How does a binder hold a surface where greasy side chains lie among charged ones, and helices give way to flexible loops? It must cover the former while replacing the water it strips from polar groups. That is the problem posed by this site on ABC-three component system middle component 4, from the Bacillus cereus group.

Target sequence: MRNLPFIIPNLELNFRISMILIILLHLSTTKKGNMHLTIDRINMYDFLLKHPQVLKELLKKEKKKELILQENEFNNVEELFPNYSFQTKQKEIKKILIILSSFNYVSISIEKDIFFTITEEGINSITEVDAEFKKRADELCILMKSLQSMSTNQLHLKVQNIIKGETNR

Starting nanobody: QVQLQESGGGLVQAGGSLRLSCAASGTNFKLISWGWYRQAPGKQREWVAGIDNHGDTYYADFVKGRFTISRDNAKNTVFLQMNSLKPEDTAVYYCNRFIGKGSISNGPWGKGTQVTVSS

All structures and binding changes here are computed by a model, and none is measured. Numbering runs sequentially along each chain, not by an antibody scheme. Each trial alters the incumbent, the best design so far, and is compared with it.

## Trial 1: positions 58 and 99

Q: Binder Tyr58, in CDR2, lies along the target's Lys31–Gly33 loop, hydrogen-bonding to the Lys31 backbone. Binder Ile99, in CDR3, rests against target Thr117. Are Y58R and I99F likely to reinforce the interaction?

A: No, they likely undermine it badly, and the incumbent stays. The model cannot place this variant reliably. Arginine may be repelled by the loop's lysines, or phenylalanine may crowd the neighbouring strand.

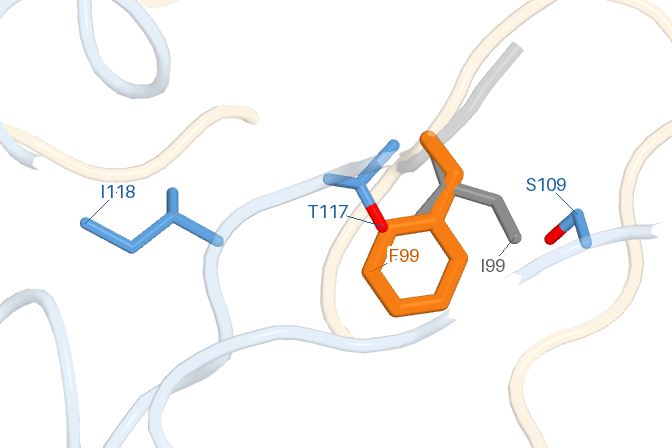
I99F, laid onto the earlier design's pose, near target Ser109, Thr117 and Ile118, with the old side chain gray, the new one orange and target residues blue. Only one of the repeated predictions is pictured each time, with dashes for its possible hydrogen bonds; the text follows the consensus of the predictions, so the two can differ.

## Trial 2: positions 52 and 53

Q: In CDR2, binder Asp52 has no lasting target contact and Asn53 grazes target Leu25. Does the D52T, N53L variant gain or lose affinity?

A: It gains predicted affinity and becomes the incumbent. Thr52 brushes target Thr29, Leu53 settles against Leu25, and binder His54 now meets and hydrogen-bonds to target His26. Pairing two leucines plausibly buries greasy surface, though this trial cannot divide the credit between the substitutions.

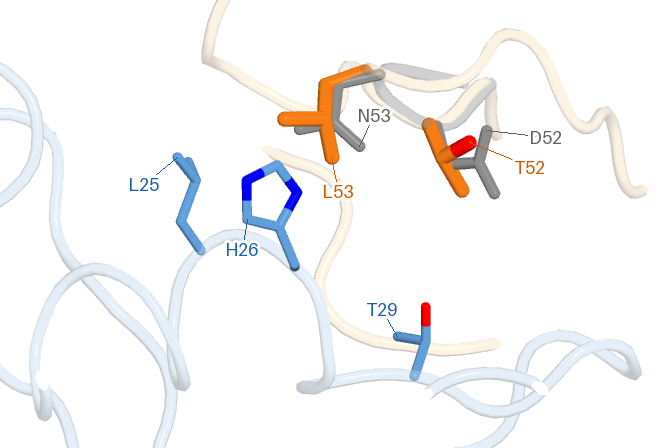
N53L and D52T beside target Leu25, His26 and Thr29.

## Trial 3: positions 28 and 58

Q: Binder Asn28, in CDR1, touches target Thr127 and makes a backbone hydrogen bond with Asn124. Binder Tyr58 still lines the Lys31 loop. Do N28W and Y58W strengthen or weaken the complex?

A: They weaken it greatly in the prediction and are discarded. No dependable arrangement emerges, so the new contacts are unknown. Either tryptophan may be too bulky for its place.

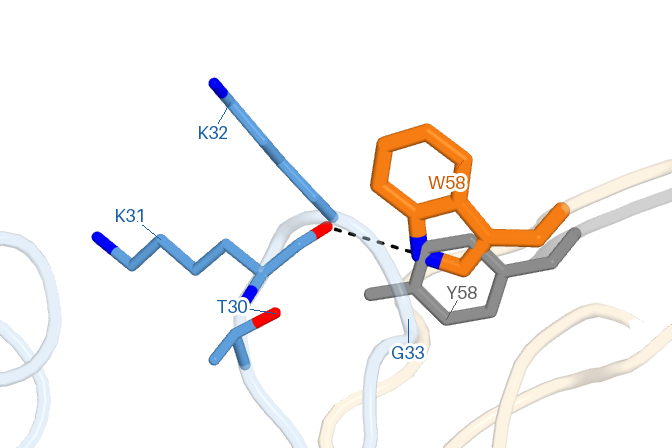
Y58W with target Thr30, Lys31, Lys32 and Gly33.

## Trial 4: position 100

Q: Binder Gly100, in CDR3, only skims target Thr29, Gly33 and Met35. Is binding better after G100A, or not?

A: Better, yes, by prediction, and Ala100 joins the incumbent. Its methyl group sits against Met35, probably filling a small gap, and alanine may also stiffen the loop. Elsewhere, binder Thr27 gains a hydrogen bond to target Glu120, while binder Arg97 loses one to Thr117.

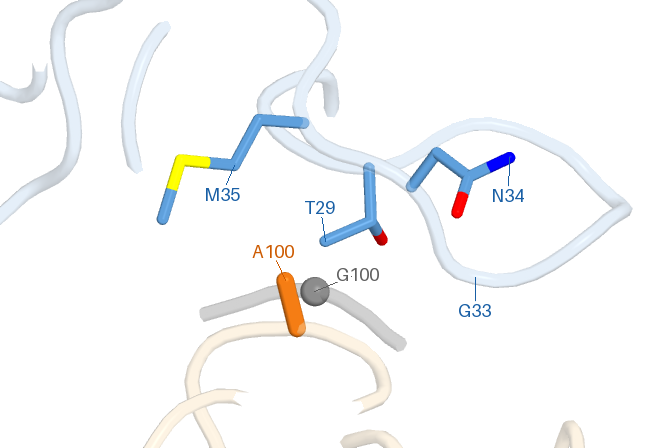
G100A among target Thr29, Gly33, Asn34 and Met35.

## Trial 5: positions 33 and 58

Q: Binder Ser33, in CDR1, has no persistent target contact. Binder Tyr58 covers target Lys31 to Gly33 and now bonds to the Thr30 and Lys31 backbone. Judge the S33N, Y58N variant: does binding drop?

A: No, predicted binding climbs, and both substitutions carry forward. Asn33 lightly meets target Thr29. Asn58 leans on Lys32 and hydrogen-bonds to the backbone of Lys31 and Gly33. A compact amide may suit this exposed backbone, although Asn33 could also contribute.

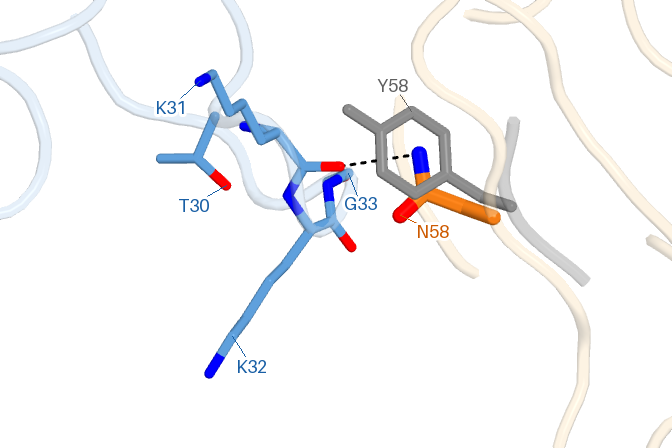
Y58N beside target Thr30 through Gly33.

## Trial 6: positions 31 and 58

Q: Binder Leu31, in CDR1, nestles against target Leu25 and Ile123, while binder Asn58 bonds to the loop backbone. Are L31D and N58F likely to reinforce the interaction?

A: No, they likely undermine it severely and are dropped. Asp31 trades its greasy neighbours for a salt bridge with target Lys134. Phe58 covers the loop, but its ring cannot hydrogen-bond. Binder Asn28 also loses its bond to target Asn124. The salt bridge apparently cannot repay these losses.

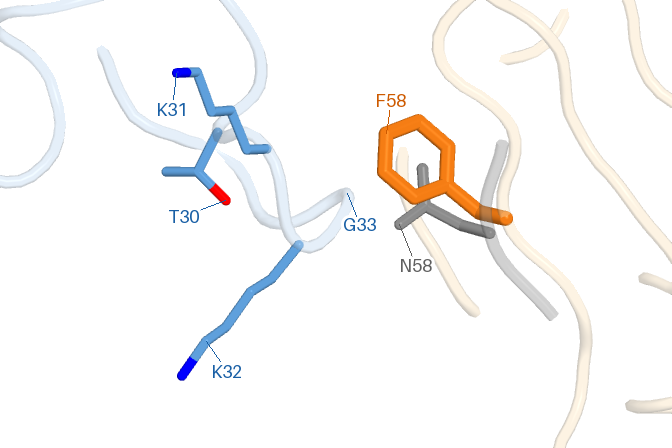
N58F alongside target Thr30 through Gly33.

## Trial 7: positions 32 and 103

Q: Binder Ile32, in CDR1, grazes target Glu120 and Ile123, and binder Ser103, in CDR3, grazes Met35. Does the I32Q, S103G variant gain or lose affinity?

A: It loses predicted affinity, so the incumbent stands. Gln32 hydrogen-bonds to Glu120, and Gly103 keeps no regular contact. Meanwhile, backbone bonds from binder Asn58 to target Gly33 and from binder Arg97 to target Ile118 disappear. The new bond may come at the cost of the surrounding fit, or glycine may loosen CDR3.

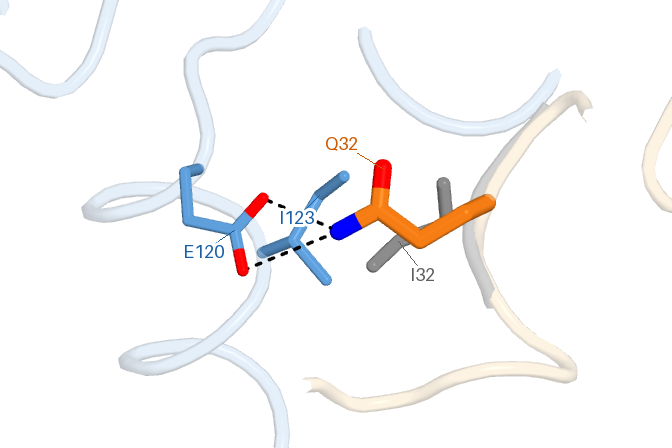
I32Q near target Glu120 and Ile123.

## Trial 8: position 57

Q: Binder Thr57, in CDR2, makes only glancing contact with target Lys31. Does T57D strengthen or weaken the complex?

A: It does neither appreciably in the model, and Thr57 stays. Asp57 remains at the fringe of Lys31 without a salt bridge. Binder Phe98 gains contact with target Gly33, while binder Asn58 loses its bonds to the loop backbone. The contacts do not explain why that loss costs so little.

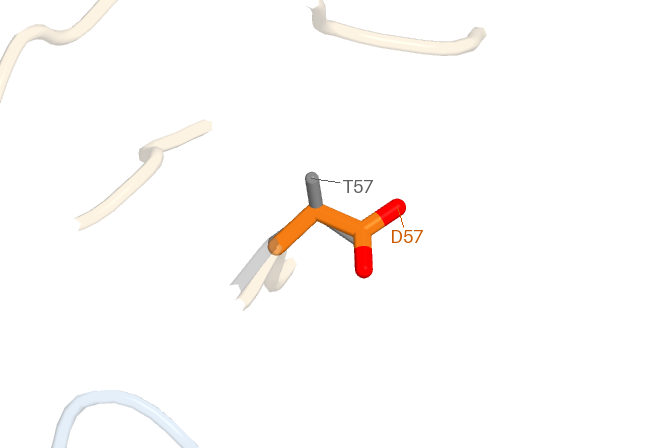
T57D, with no target residue close enough to be drawn.

## Trial 9: position 57

Q: With binder Thr57 still just brushing target Lys31, is binding better after T57E, or not?

A: Not better; it is predicted to be about the same, and the incumbent remains. Even the longer acid only skims Lys31. This position probably faces mostly water, where a charge earns little.

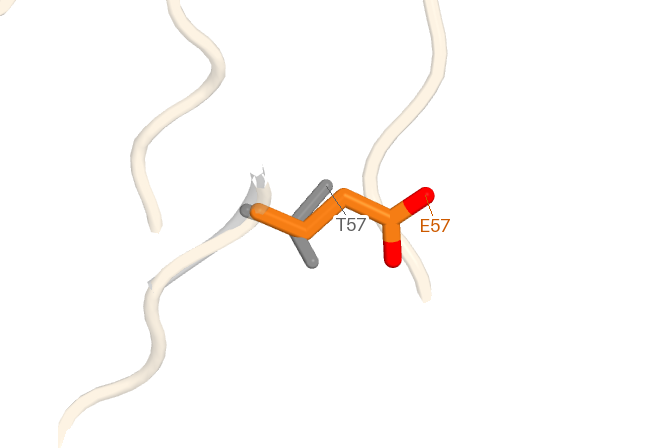
T57E, with no target residue near enough to show.

## Trial 10: position 53

Q: Binder Leu53 rests against target Leu25. Judge the L53S variant: does binding drop?

A: Yes, predicted binding drops, and Leu53 is kept. Ser53 has no lasting contact, and gains elsewhere, including binder Lys101 meeting target Lys32, do not compensate. This lone substitution supports the inference that covering Leu25 with a hydrophobic side chain matters.

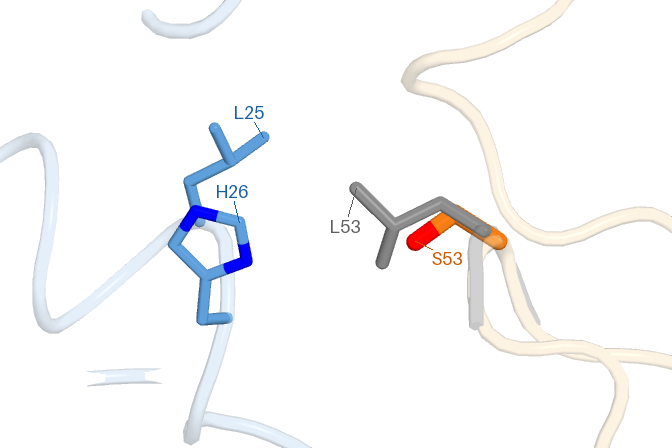
L53S near target Leu25 and His26.

## Trial 11: positions 58 and 97

Q: Binder Asn58 bonds to the backbone of target Lys31 and Gly33. Binder Arg97, in CDR3, bonds to the Ile118 backbone and lies against Thr119. Are N58D and R97N likely to reinforce the interaction?

A: No, they likely undermine it heavily, and neither is kept. Asp58 only skims Lys32 and Gly33, and Asn97 loses steady contact. Aspartate's side chain cannot donate hydrogen bonds to backbone carbonyls, and asparagine is probably too short to replace arginine. Either could explain the loss.

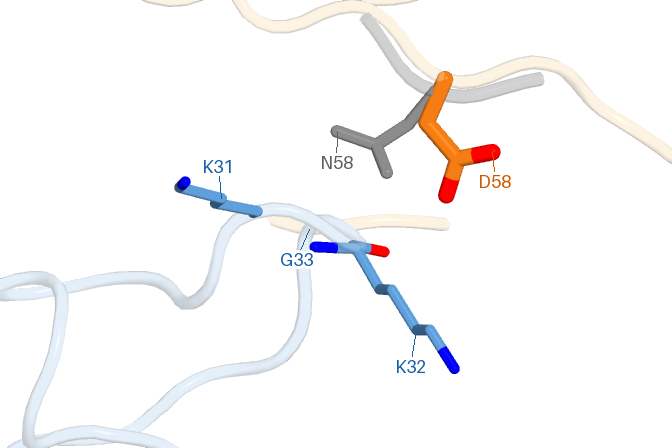
N58D beside target Lys31, Lys32 and Gly33.

## Trial 12: position 97

Q: Binder Arg97 again starts against target Ile118 and Thr119. Does the R97E variant gain or lose affinity?

A: It loses a great deal of predicted affinity, so Arg97 stays. Glu97 scarcely reaches Ile118, and the backbone bond is gone. The position seems to need a long hydrogen-bond donor, and nearby target Glu120 may also repel an acid.

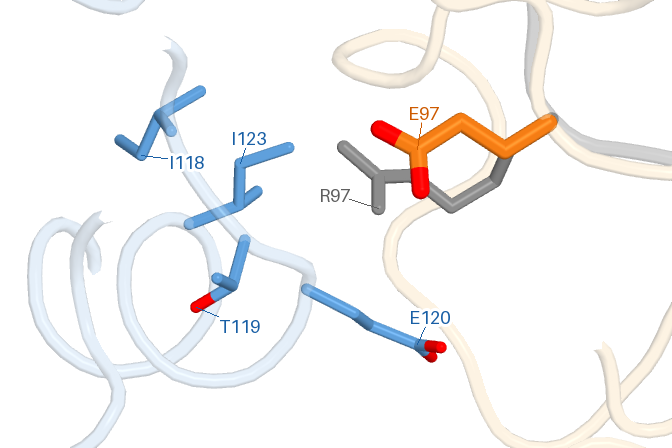
R97E with target Ile118, Thr119, Glu120 and Ile123.

## Trial 13: positions 53 and 58

Q: Binder Leu53 covers target Leu25, and binder Asn58 bonds to the Lys31 and Gly33 backbone. Do L53F and N58K strengthen or weaken the complex?

A: They weaken the modelled complex sharply and are set aside. Phe53 contacts Leu25 and His26, but binder Leu31 loses Leu25. Lys58 keeps the Lys31 bond but not the Gly33 one, and binder Asp56 gains a salt bridge with target Lys145. The ring may displace its neighbour, or the added positive charge may sit poorly among the loop's lysines.

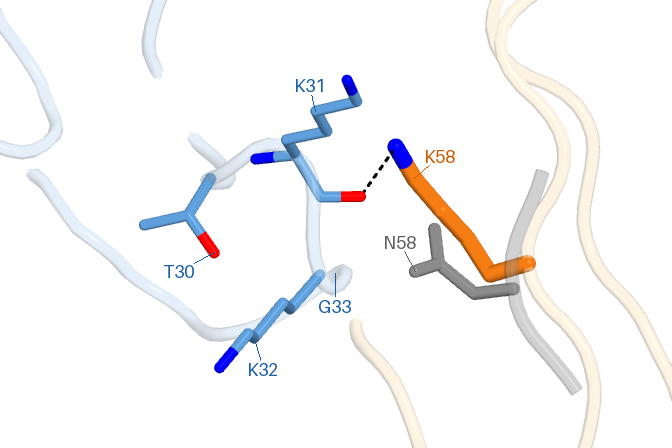
N58K alongside target Thr30, Lys31, Lys32 and Gly33.

## Trial 14: position 57

Q: Binder Thr57 lies at the edge of target Lys31. Is binding better after T57W, or not?

A: Not better; predicted binding is essentially unchanged, and so is the incumbent. Even tryptophan only grazes Lys31, which fits a position that points away from the interface.

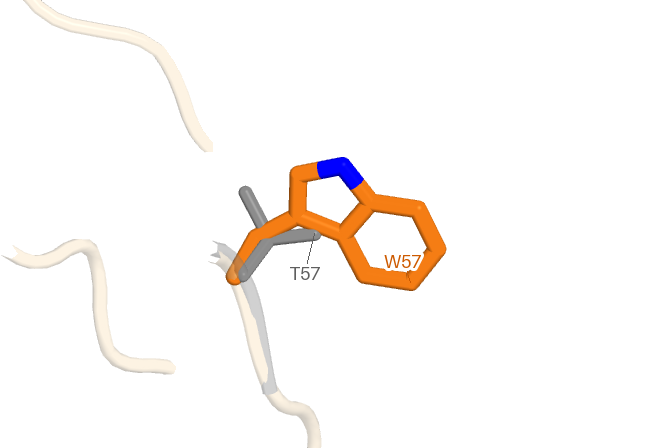
T57W, with no target residue within drawing range.

## Trial 15: positions 32 and 58

Q: Binder Ile32 lightly contacts target Glu120 and Ile123, while binder Asn58 bonds to the loop backbone. Judge the I32V, N58Y variant: does binding drop?

A: Yes, it drops in the prediction, and the incumbent holds. Val32 sits against Ile123. Tyr58 again bonds to the Thr30 and Lys31 backbone, without a bond to Gly33, and binder Asn28 loses its bond to target Asn124. This agrees with asparagine suiting position 58, though valine's share is unknown.

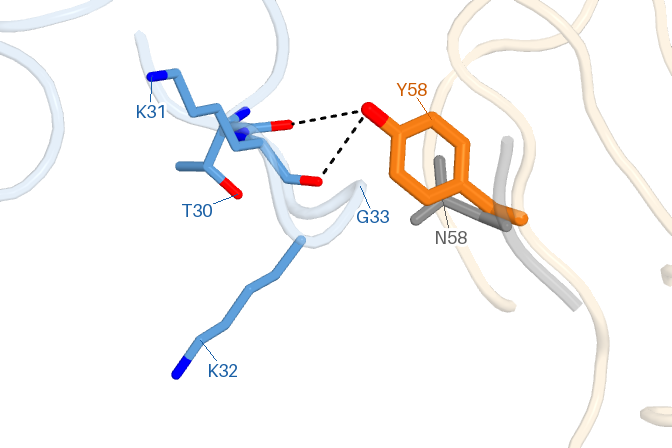
N58Y beside target Thr30 through Gly33.

## What this target wants

The best design comes from trial 5 and carries S33N, D52T, N53L, Y58N and G100A. Its interface is modelled with confidence, and it is predicted to bind far better than the start.

Final sequence: QVQLQESGGGLVQAGGSLRLSCAASGTNFKLINWGWYRQAPGKQREWVAGITLHGDTNYADFVKGRFTISRDNAKNTVFLQMNSLKPEDTAVYYCNRFIAKGSISNGPWGKGTQVTVSS

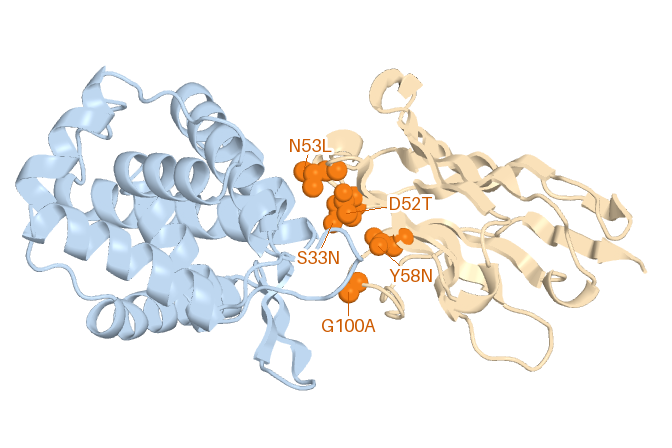
The whole final complex, with the target pale blue, the binder pale orange and side chains that differ from the start as orange spheres.

The predictions favor modest hydrophobic side chains on the greasy patches: binder Leu53 on target Leu25, Leu31 between Leu25 and Ile123, and Ala100 on Met35. They also favor hydrogen bonds to exposed target backbone, from binder Arg97 to Ile118 and, less certainly, from Asn58 to Lys31 and Gly33. Binder Asn28 with target Asn124, His54 with His26, and Lys101 with the Gly33 backbone round out the modelled interface.

The clearest things to avoid are an acid at binder position 97 and a small polar residue at 53. Every variant that puts a ring or a charge at 58 is also predicted to fare worse, though always alongside a second substitution. Position 57 tolerates acid or bulk but offers no predicted gain.